# A helical minibinder against MarR, mutation by mutation

One arginine stood out on the target, the regulatory protein MarR from Microbacterium: in the starting model, it met two acidic side chains and a valine of the binder. All structures and effects described here came from computation, not experiment.

Target sequence: MRSALLALRTLGDALDRMHGELGDDMAMNLTDLRALRMMVEWERRGTAVSPHELARHLRISTASTSKMIDRLVVAGHVERRPHPTDRRARVVVLTDHSRKTLYQHVGGHLDVMRGIARDYDETQLRYITEFMTRIARAVDPASGARAAEAPVVGDAVVERNESAIIVEVFDDTPTH

Starting binder, 69 residues: MSESLKFGKESLEALLNAYKDNLTPEKYEFLKGKIDDIIEEASEKGLDTQEDIFVRFMKLFMVIRLFKE

A model of the two together, with the target as the first chain:
Amino acid sequence: MRSALLALRTLGDALDRMHGELGDDMAMNLTDLRALRMMVEWERRGTAVSPHELARHLRISTASTSKMIDRLVVAGHVERRPHPTDRRARVVVLTDHSRKTLYQHVGGHLDVMRGIARDYDETQLRYITEFMTRIARAVDPASGARAAEAPVVGDAVVERNESAIIVEVFDDTPTH
Amino acid sequence: MSESLKFGKESLEALLNAYKDNLTPEKYEFLKGKIDDIIEEASEKGLDTQEDIFVRFMKLFMVIRLFKE
Repeated sequence: MRSALLALRTLGDALDRMHGELGDDMAMNLTDLRALRMMVEWERRGTAVSPHELARHLRISTASTSKMIDRLVVAGHVERRPHPTDRRARVVVLTDHSRKTLYQHVGGHLDVMRGIARDYDETQLRYITEFMTRIARAVDPASGARAAEAPVVGDAVVERNESAIIVEVFDDTPTH
Repeated sequence: MSESLKFGKESLEALLNAYKDNLTPEKYEFLKGKIDDIIEEASEKGLDTQEDIFVRFMKLFMVIRLFKE
């Protein structure tokens, strides 16, 4: 039981390092990646992405936002464009290069994981997935019946409350 | 829907729900809808091996951890 919990923590740490490697591959830090994700989501809604809205959502200064946008422009990830309905405003848009790089990074890691999964038979993979699912349910605050609290305090199990979602990595719908 | 796909759907939903407090309501509902879409497509194409289910679980795990708030 302790070795399985340590392995789960080790996996979480490895995934966090992998996200850092994506940032390095794109010449970006984690805040930059959060900004790109937000721009993808807002563009899908048809909402113009302004530097002011980015600063507000990321909870960083306007000066830091301007430096971040400048860096992302130089790296080829975003462009500044005139606002479609307010000519005195500028908006920030993703390049196709940035979108493709995000998708390729996730796809490459999934290919490696599929290769590893092929070393296991169907029953073994079922048990691995079931184990991870039981852990997810046990740490879910909305689960009224926490599945058998561990000897440690359940809320202290390896949960991290910091990150952002790659909504656009999953999105291959024709709505955009 | 096969028993394997029901298990796969429940596994993805449990994972997503474990991160619900780290997600805006809009992102949560979007990902929940994507799970339904993924399972429906998998059912239509017969993509219900435990390898497929495991890889989809890991993909969601990667994506949630990269973009949780």

That arginine was R114, in a largely helical site mixing charged and nonpolar residues. Each design was compared with the parent sequence, meaning the best one so far. Mutations always refer to the binder.

## Helix 3 and the periphery

The first design modeled was F57I+F67R, and it appeared to impair binding severely. In binder helix 3, F57 had rested against target T129 and M132, while F67 grazed target R37. No reliable binding mode emerged. Lost aromatic surface or repulsion between arginines might have been responsible, but the mutations were not separated.

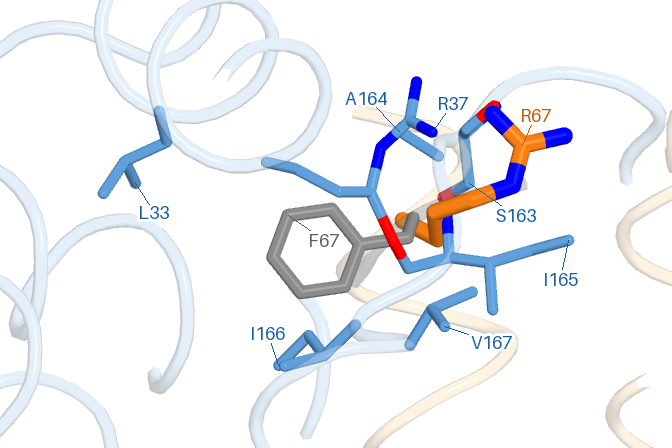
F67R overlaid on the parent pose near target L33 and R37, with the old side chain gray, the new one orange and target residues blue. Dashes in these pictures mark polar contacts in a single prediction; the text goes by what most predictions agree on, which may be fewer bonds.

For N22R+D37S, the predicted verdict was a gain. Neither loop position 22 nor helix 2 position 37 held a persistent target contact, before or after. However, the binder shifted, bringing its E26 against target H57 and its F30 against target E41, which also formed a salt bridge with binder K34. The benefit seemed indirect, and both mutations were carried forward.

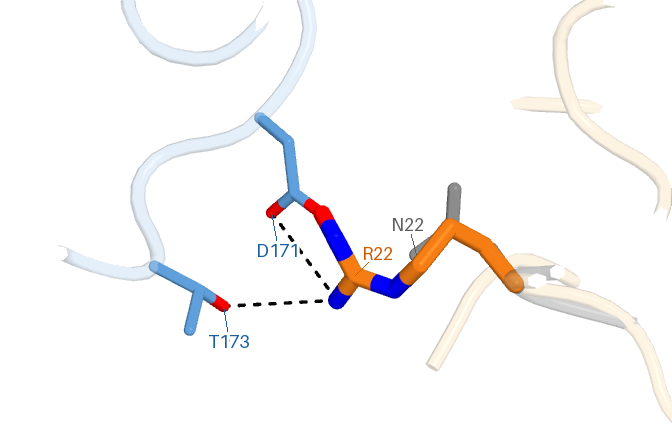
N22R near target D171 and T173, with the old binder overlaid on the new pose.

The V55N variant was predicted to bind far more weakly than the parent sequence. Binder V55, in helix 3, had leaned on target R114, and the variant could not be placed with confidence. An arginine has a hydrocarbon stem beneath its charge, which probably suited valine better than a polar amide.

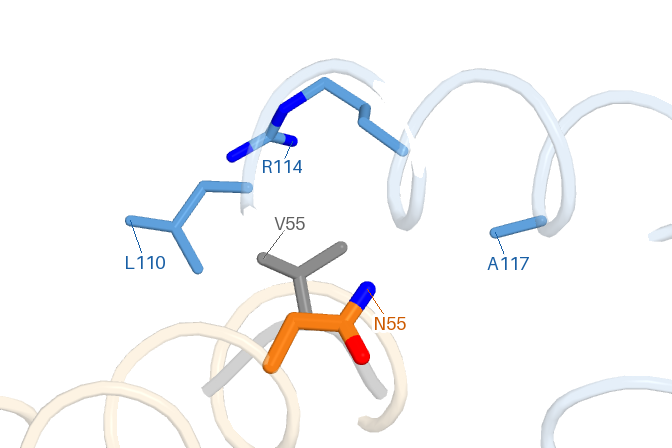
V55N overlaid on the parent pose beside target L110, R114 and A117.

L66E was likely a major setback for modeled binding. Late in helix 3, binder L66 had nestled among target H19, L30, L33, R34 and R37, with a backbone hydrogen bond to R34. Glutamate yielded no dependable pose. Despite the nearby arginines, burying a charge against leucines was presumably too costly.

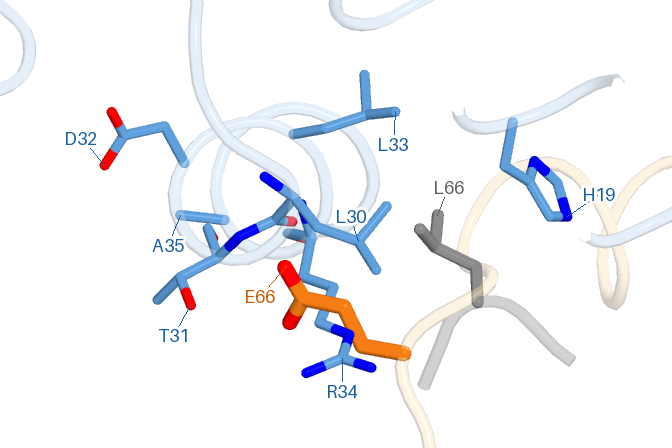
L66E overlaid on the parent pose among target H19, L30, L33 and R34.

## The two ends of helix 3

In the computational screen, T49S was predicted to strengthen binding. This loop residue, just before helix 3, only brushed target E122 with or without threonine's methyl group. Elsewhere, binder Y19 gained a hydrogen bond to the backbone of target F170, and binder K68 met target D172. The local contacts did not explain the gain. S49 joined the parent sequence.

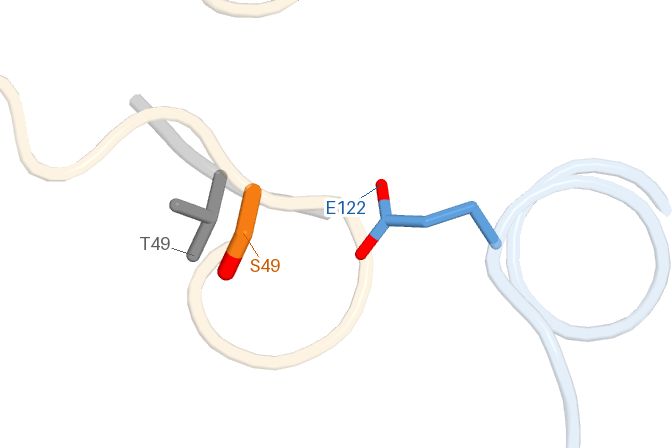
T49S beside target E122.

When F54L was introduced, the modeled complex was much weaker. Binder F54 had filled a nonpolar patch formed by target A117, L125 and I128, and leucine gave no credible placement. Hydrophobicity alone seemed insufficient: the patch probably needed the ring's size and flat shape.

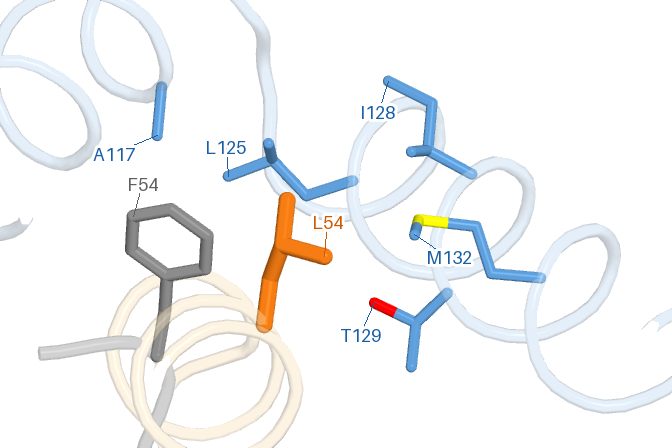
F54L against target A117, L125 and I128.

Modeling L66W suggested greatly impaired binding. Tryptophan kept leucine's contacts with target H19 and R37, exchanged L30, L33 and R34 for L22 and V106, and moved the backbone hydrogen bond to H19. The binder shifted, and its Y19 lost hold of target F170. The indole was plausibly too bulky for the space leucine had occupied.

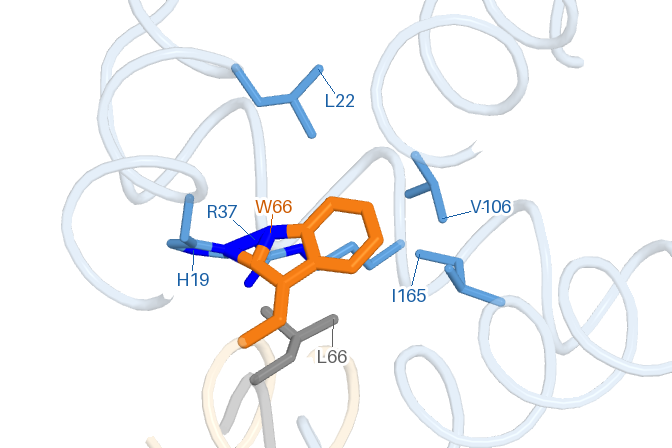
L66W near target H19, L22, R37 and V106, with the old binder overlaid on the new pose.

The computed verdict on V63D was a heavy loss. Binder V63, in helix 3, had only skimmed target R37, yet the variant had no trustworthy pose. So faint a contact explained little. Aspartate holds its charge close to the backbone and is a poor helix former, and either property may have mattered.

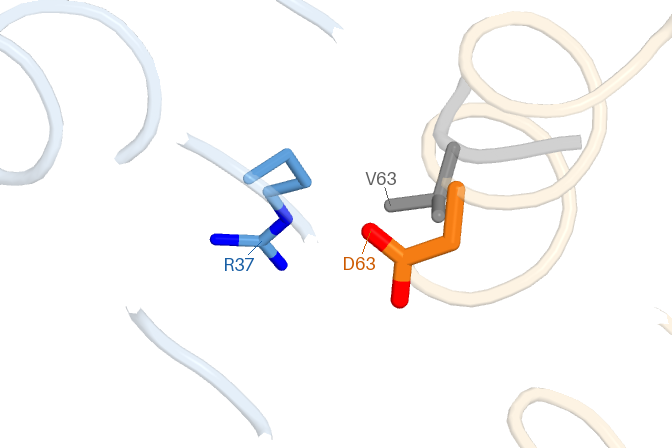
V63D overlaid on the parent pose beside target R37.

## Helix 2 and the interface edges

The F30V variant was predicted to be a much weaker binder than the parent sequence. Binder F30, in helix 2, had lain against target E41, and with valine the docking became uncertain. A short, branched side chain probably could not span the same gap.

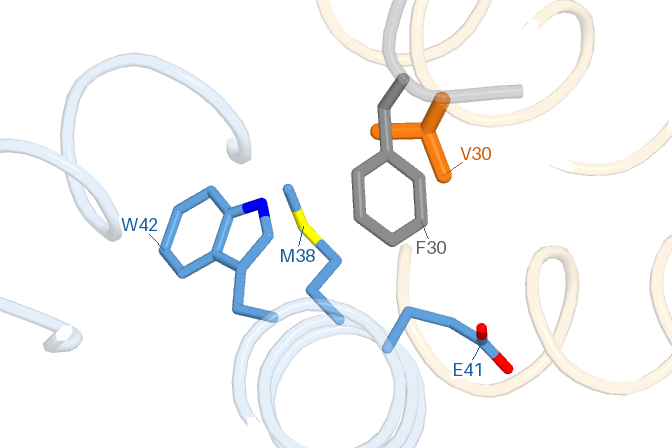
F30V overlaid on the parent pose near target M38, E41 and W42.

E69R was, by prediction, a large setback. The binder's terminal residue made no lasting target contact with either charge. Still, the pose moved: binder Y19 left target F170, binder K34 and I38 met it instead, and binder F30 reached target S163. Longer-range electrostatics may have contributed, but no direct contact accounted for the result.

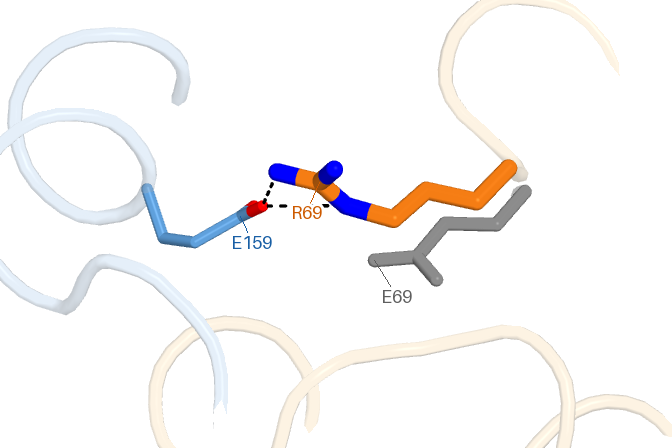
E69R near target E159, with the old binder overlaid on the new pose.

The screen predicted that Q50K would sharply weaken binding. At the start of helix 3, binder Q50 had touched target E122 and R126, with a backbone hydrogen bond to E122. Lysine left no reliable arrangement. Although E122 offered an opposite charge, target R114, R118 and R126 probably made the neighborhood unfriendly to another cation.

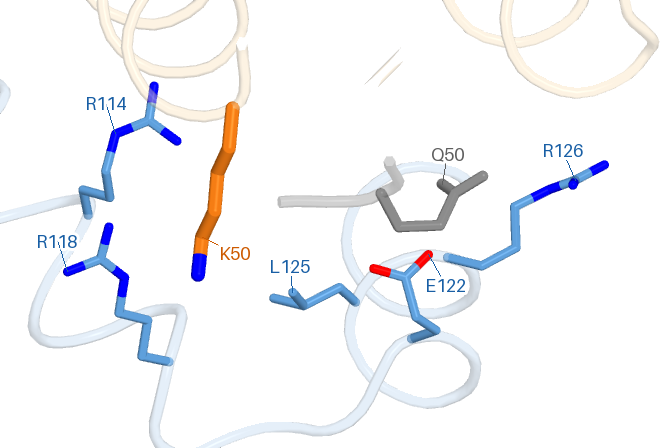
Q50K overlaid on the parent pose among target R114, R118, E122 and R126.

## The nonpolar face of helix 3

With K59Y introduced, the modeled complex was much tighter. Binder K59 had touched target L110 while sitting near the like charge of target R37. Tyrosine kept the L110 contact and added target V106, so better packing and relief of repulsion were both plausible causes. Binder E26 also gained a salt bridge to target R59, although binder Y19 lost its hydrogen bond to target F170 and binder F57 left target T129. Y59 was carried forward.

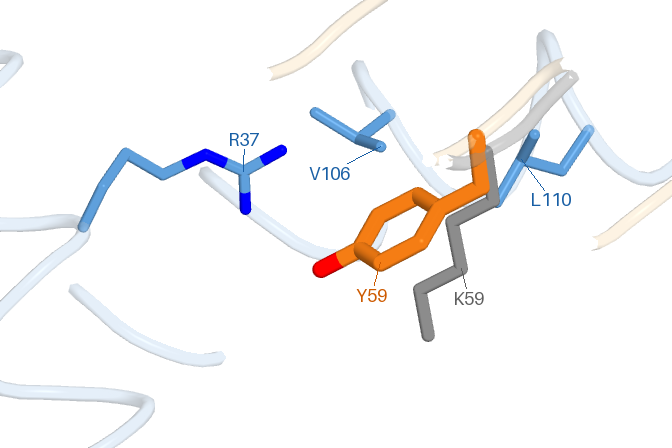
K59Y beside target R37, V106 and L110.

K27L+Y59F, once modeled, appeared to impair binding badly. In binder helix 2, K27 had sat near the like charge of target R34, whereas leucine found no steady partner. Binder F59 still met target V106 and L110. The pose shifted, however, separating binder R22, E26 and F30 from target D171, H57 and M38, respectively. Neither the lost lysine nor the lost hydroxyl could be blamed alone.

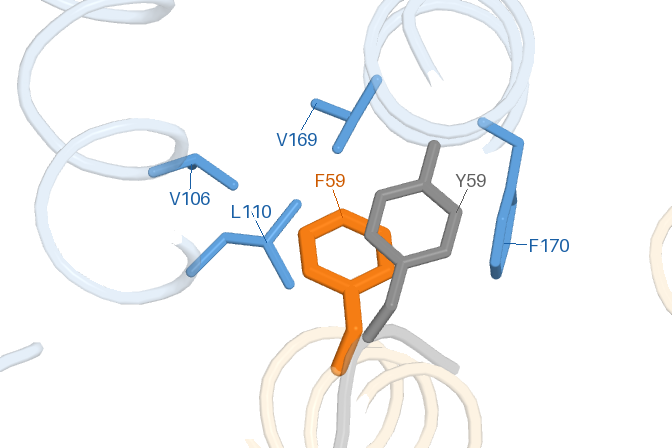
Y59F near target V106 and L110, with the old binder overlaid on the new pose.

F54L was tried again on the updated parent sequence, and the predicted verdict was a large loss. Binder F54 had still been seated on target A117, L125 and I128, and leucine again produced no convincing pose. Added packing at binder position 59 apparently could not compensate for this ring.

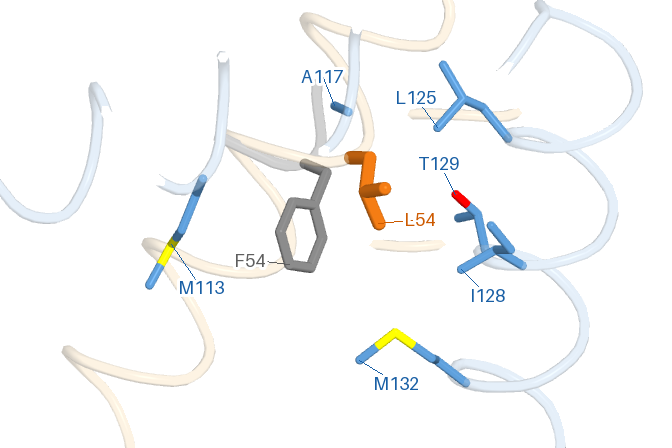
F54L among target M113, A117, L125 and I128.

## Helix 1 and the far end of helix 3

The F7A+A14T variant was expected to bind far more weakly than the parent sequence. In binder helix 1, F7 had covered target R126, T129 and E130, while A14 lightly touched target T133, A136 and R137. The variant could not be docked reliably. Removing the ring may have left a gap, or threonine may have crowded the helices.

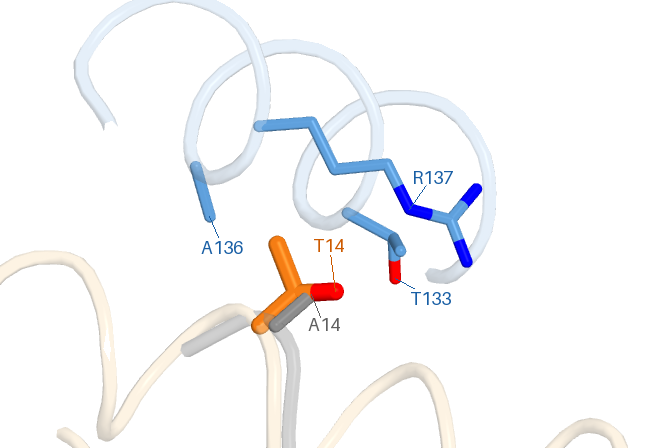
A14T overlaid on the parent pose beside target T133, A136 and R137.

F7N+L66H was likely a severe setback in the calculations. It put polar side chains at two packing sites: binder F7 on target R126, T129 and E130, and binder L66 in the pocket lined by target L30 and L33. No well-defined complex resulted, and either mutation could have been the cause.

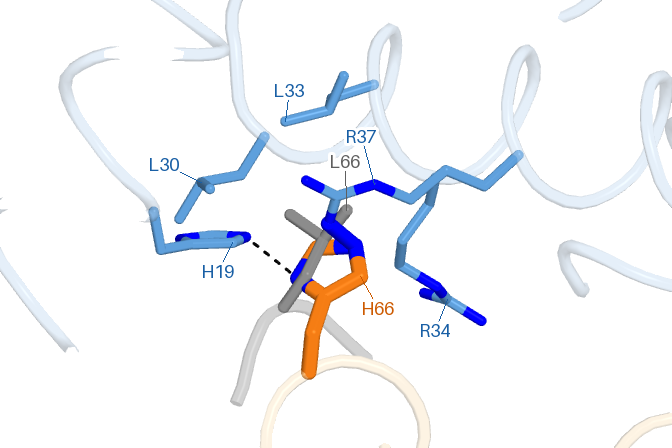
L66H among target H19, L30, L33, R34 and R37.

In the screen, V63E was predicted to strengthen binding. Valine's glancing contact with target R37 became a salt bridge. Binder E29 also paired with target R56, and binder V55 reached target L110. Against this, binder R56 approached the like charge of target R114, and some contacts lapsed, including that of binder L66 with target L30. Glutamate's extra methylene and greater comfort in helices may explain the contrast with aspartate, although the parent sequences also differed at position 59. E63 was kept.

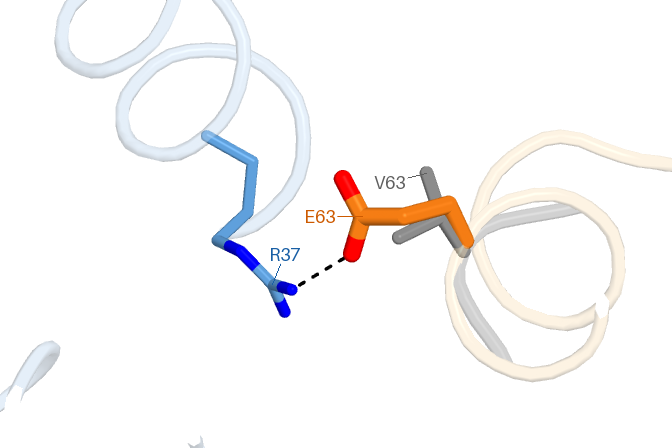
V63E beside target R37.

## The whole interface

The best design overall was N22R+D37S+T49S+K59Y+V63E, predicted to bind far better than the starting binder.

Final sequence: MSESLKFGKESLEALLNAYKDRLTPEKYEFLKGKIDSIIEEASEKGLDSQEDIFVRFMYLFMEIRLFKE

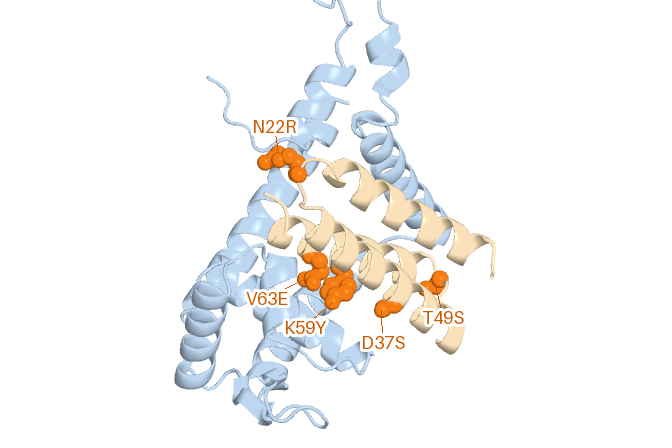
The final complex, with the target pale blue, the binder pale orange and the side chains changed from the start as orange spheres.

The predictions favored a binder anchored by helix 3: phenylalanine at 54, a compact nonpolar residue at 55, tyrosine at 59 and leucine at 66. Binder F30 supported helix 2, and F7 and F57 probably contributed too, although those two were only changed alongside other positions. Around this core, acids suited the target's arginines, with binder E51 and D52 at target R114, binder E63 at target R37 and binder E26 at target R59. Neutral glutamine was preferred at binder position 50.

The models disfavored shrinking the binder's rings at 30 and 54, asparagine at 55, charge or extra bulk at 66, aspartate at 63, and lysine near the target's arginines at 50 or 59. Peripheral positions mattered as well: the predictions favored S49 and the R22 and S37 pair, and argued against arginine at 69.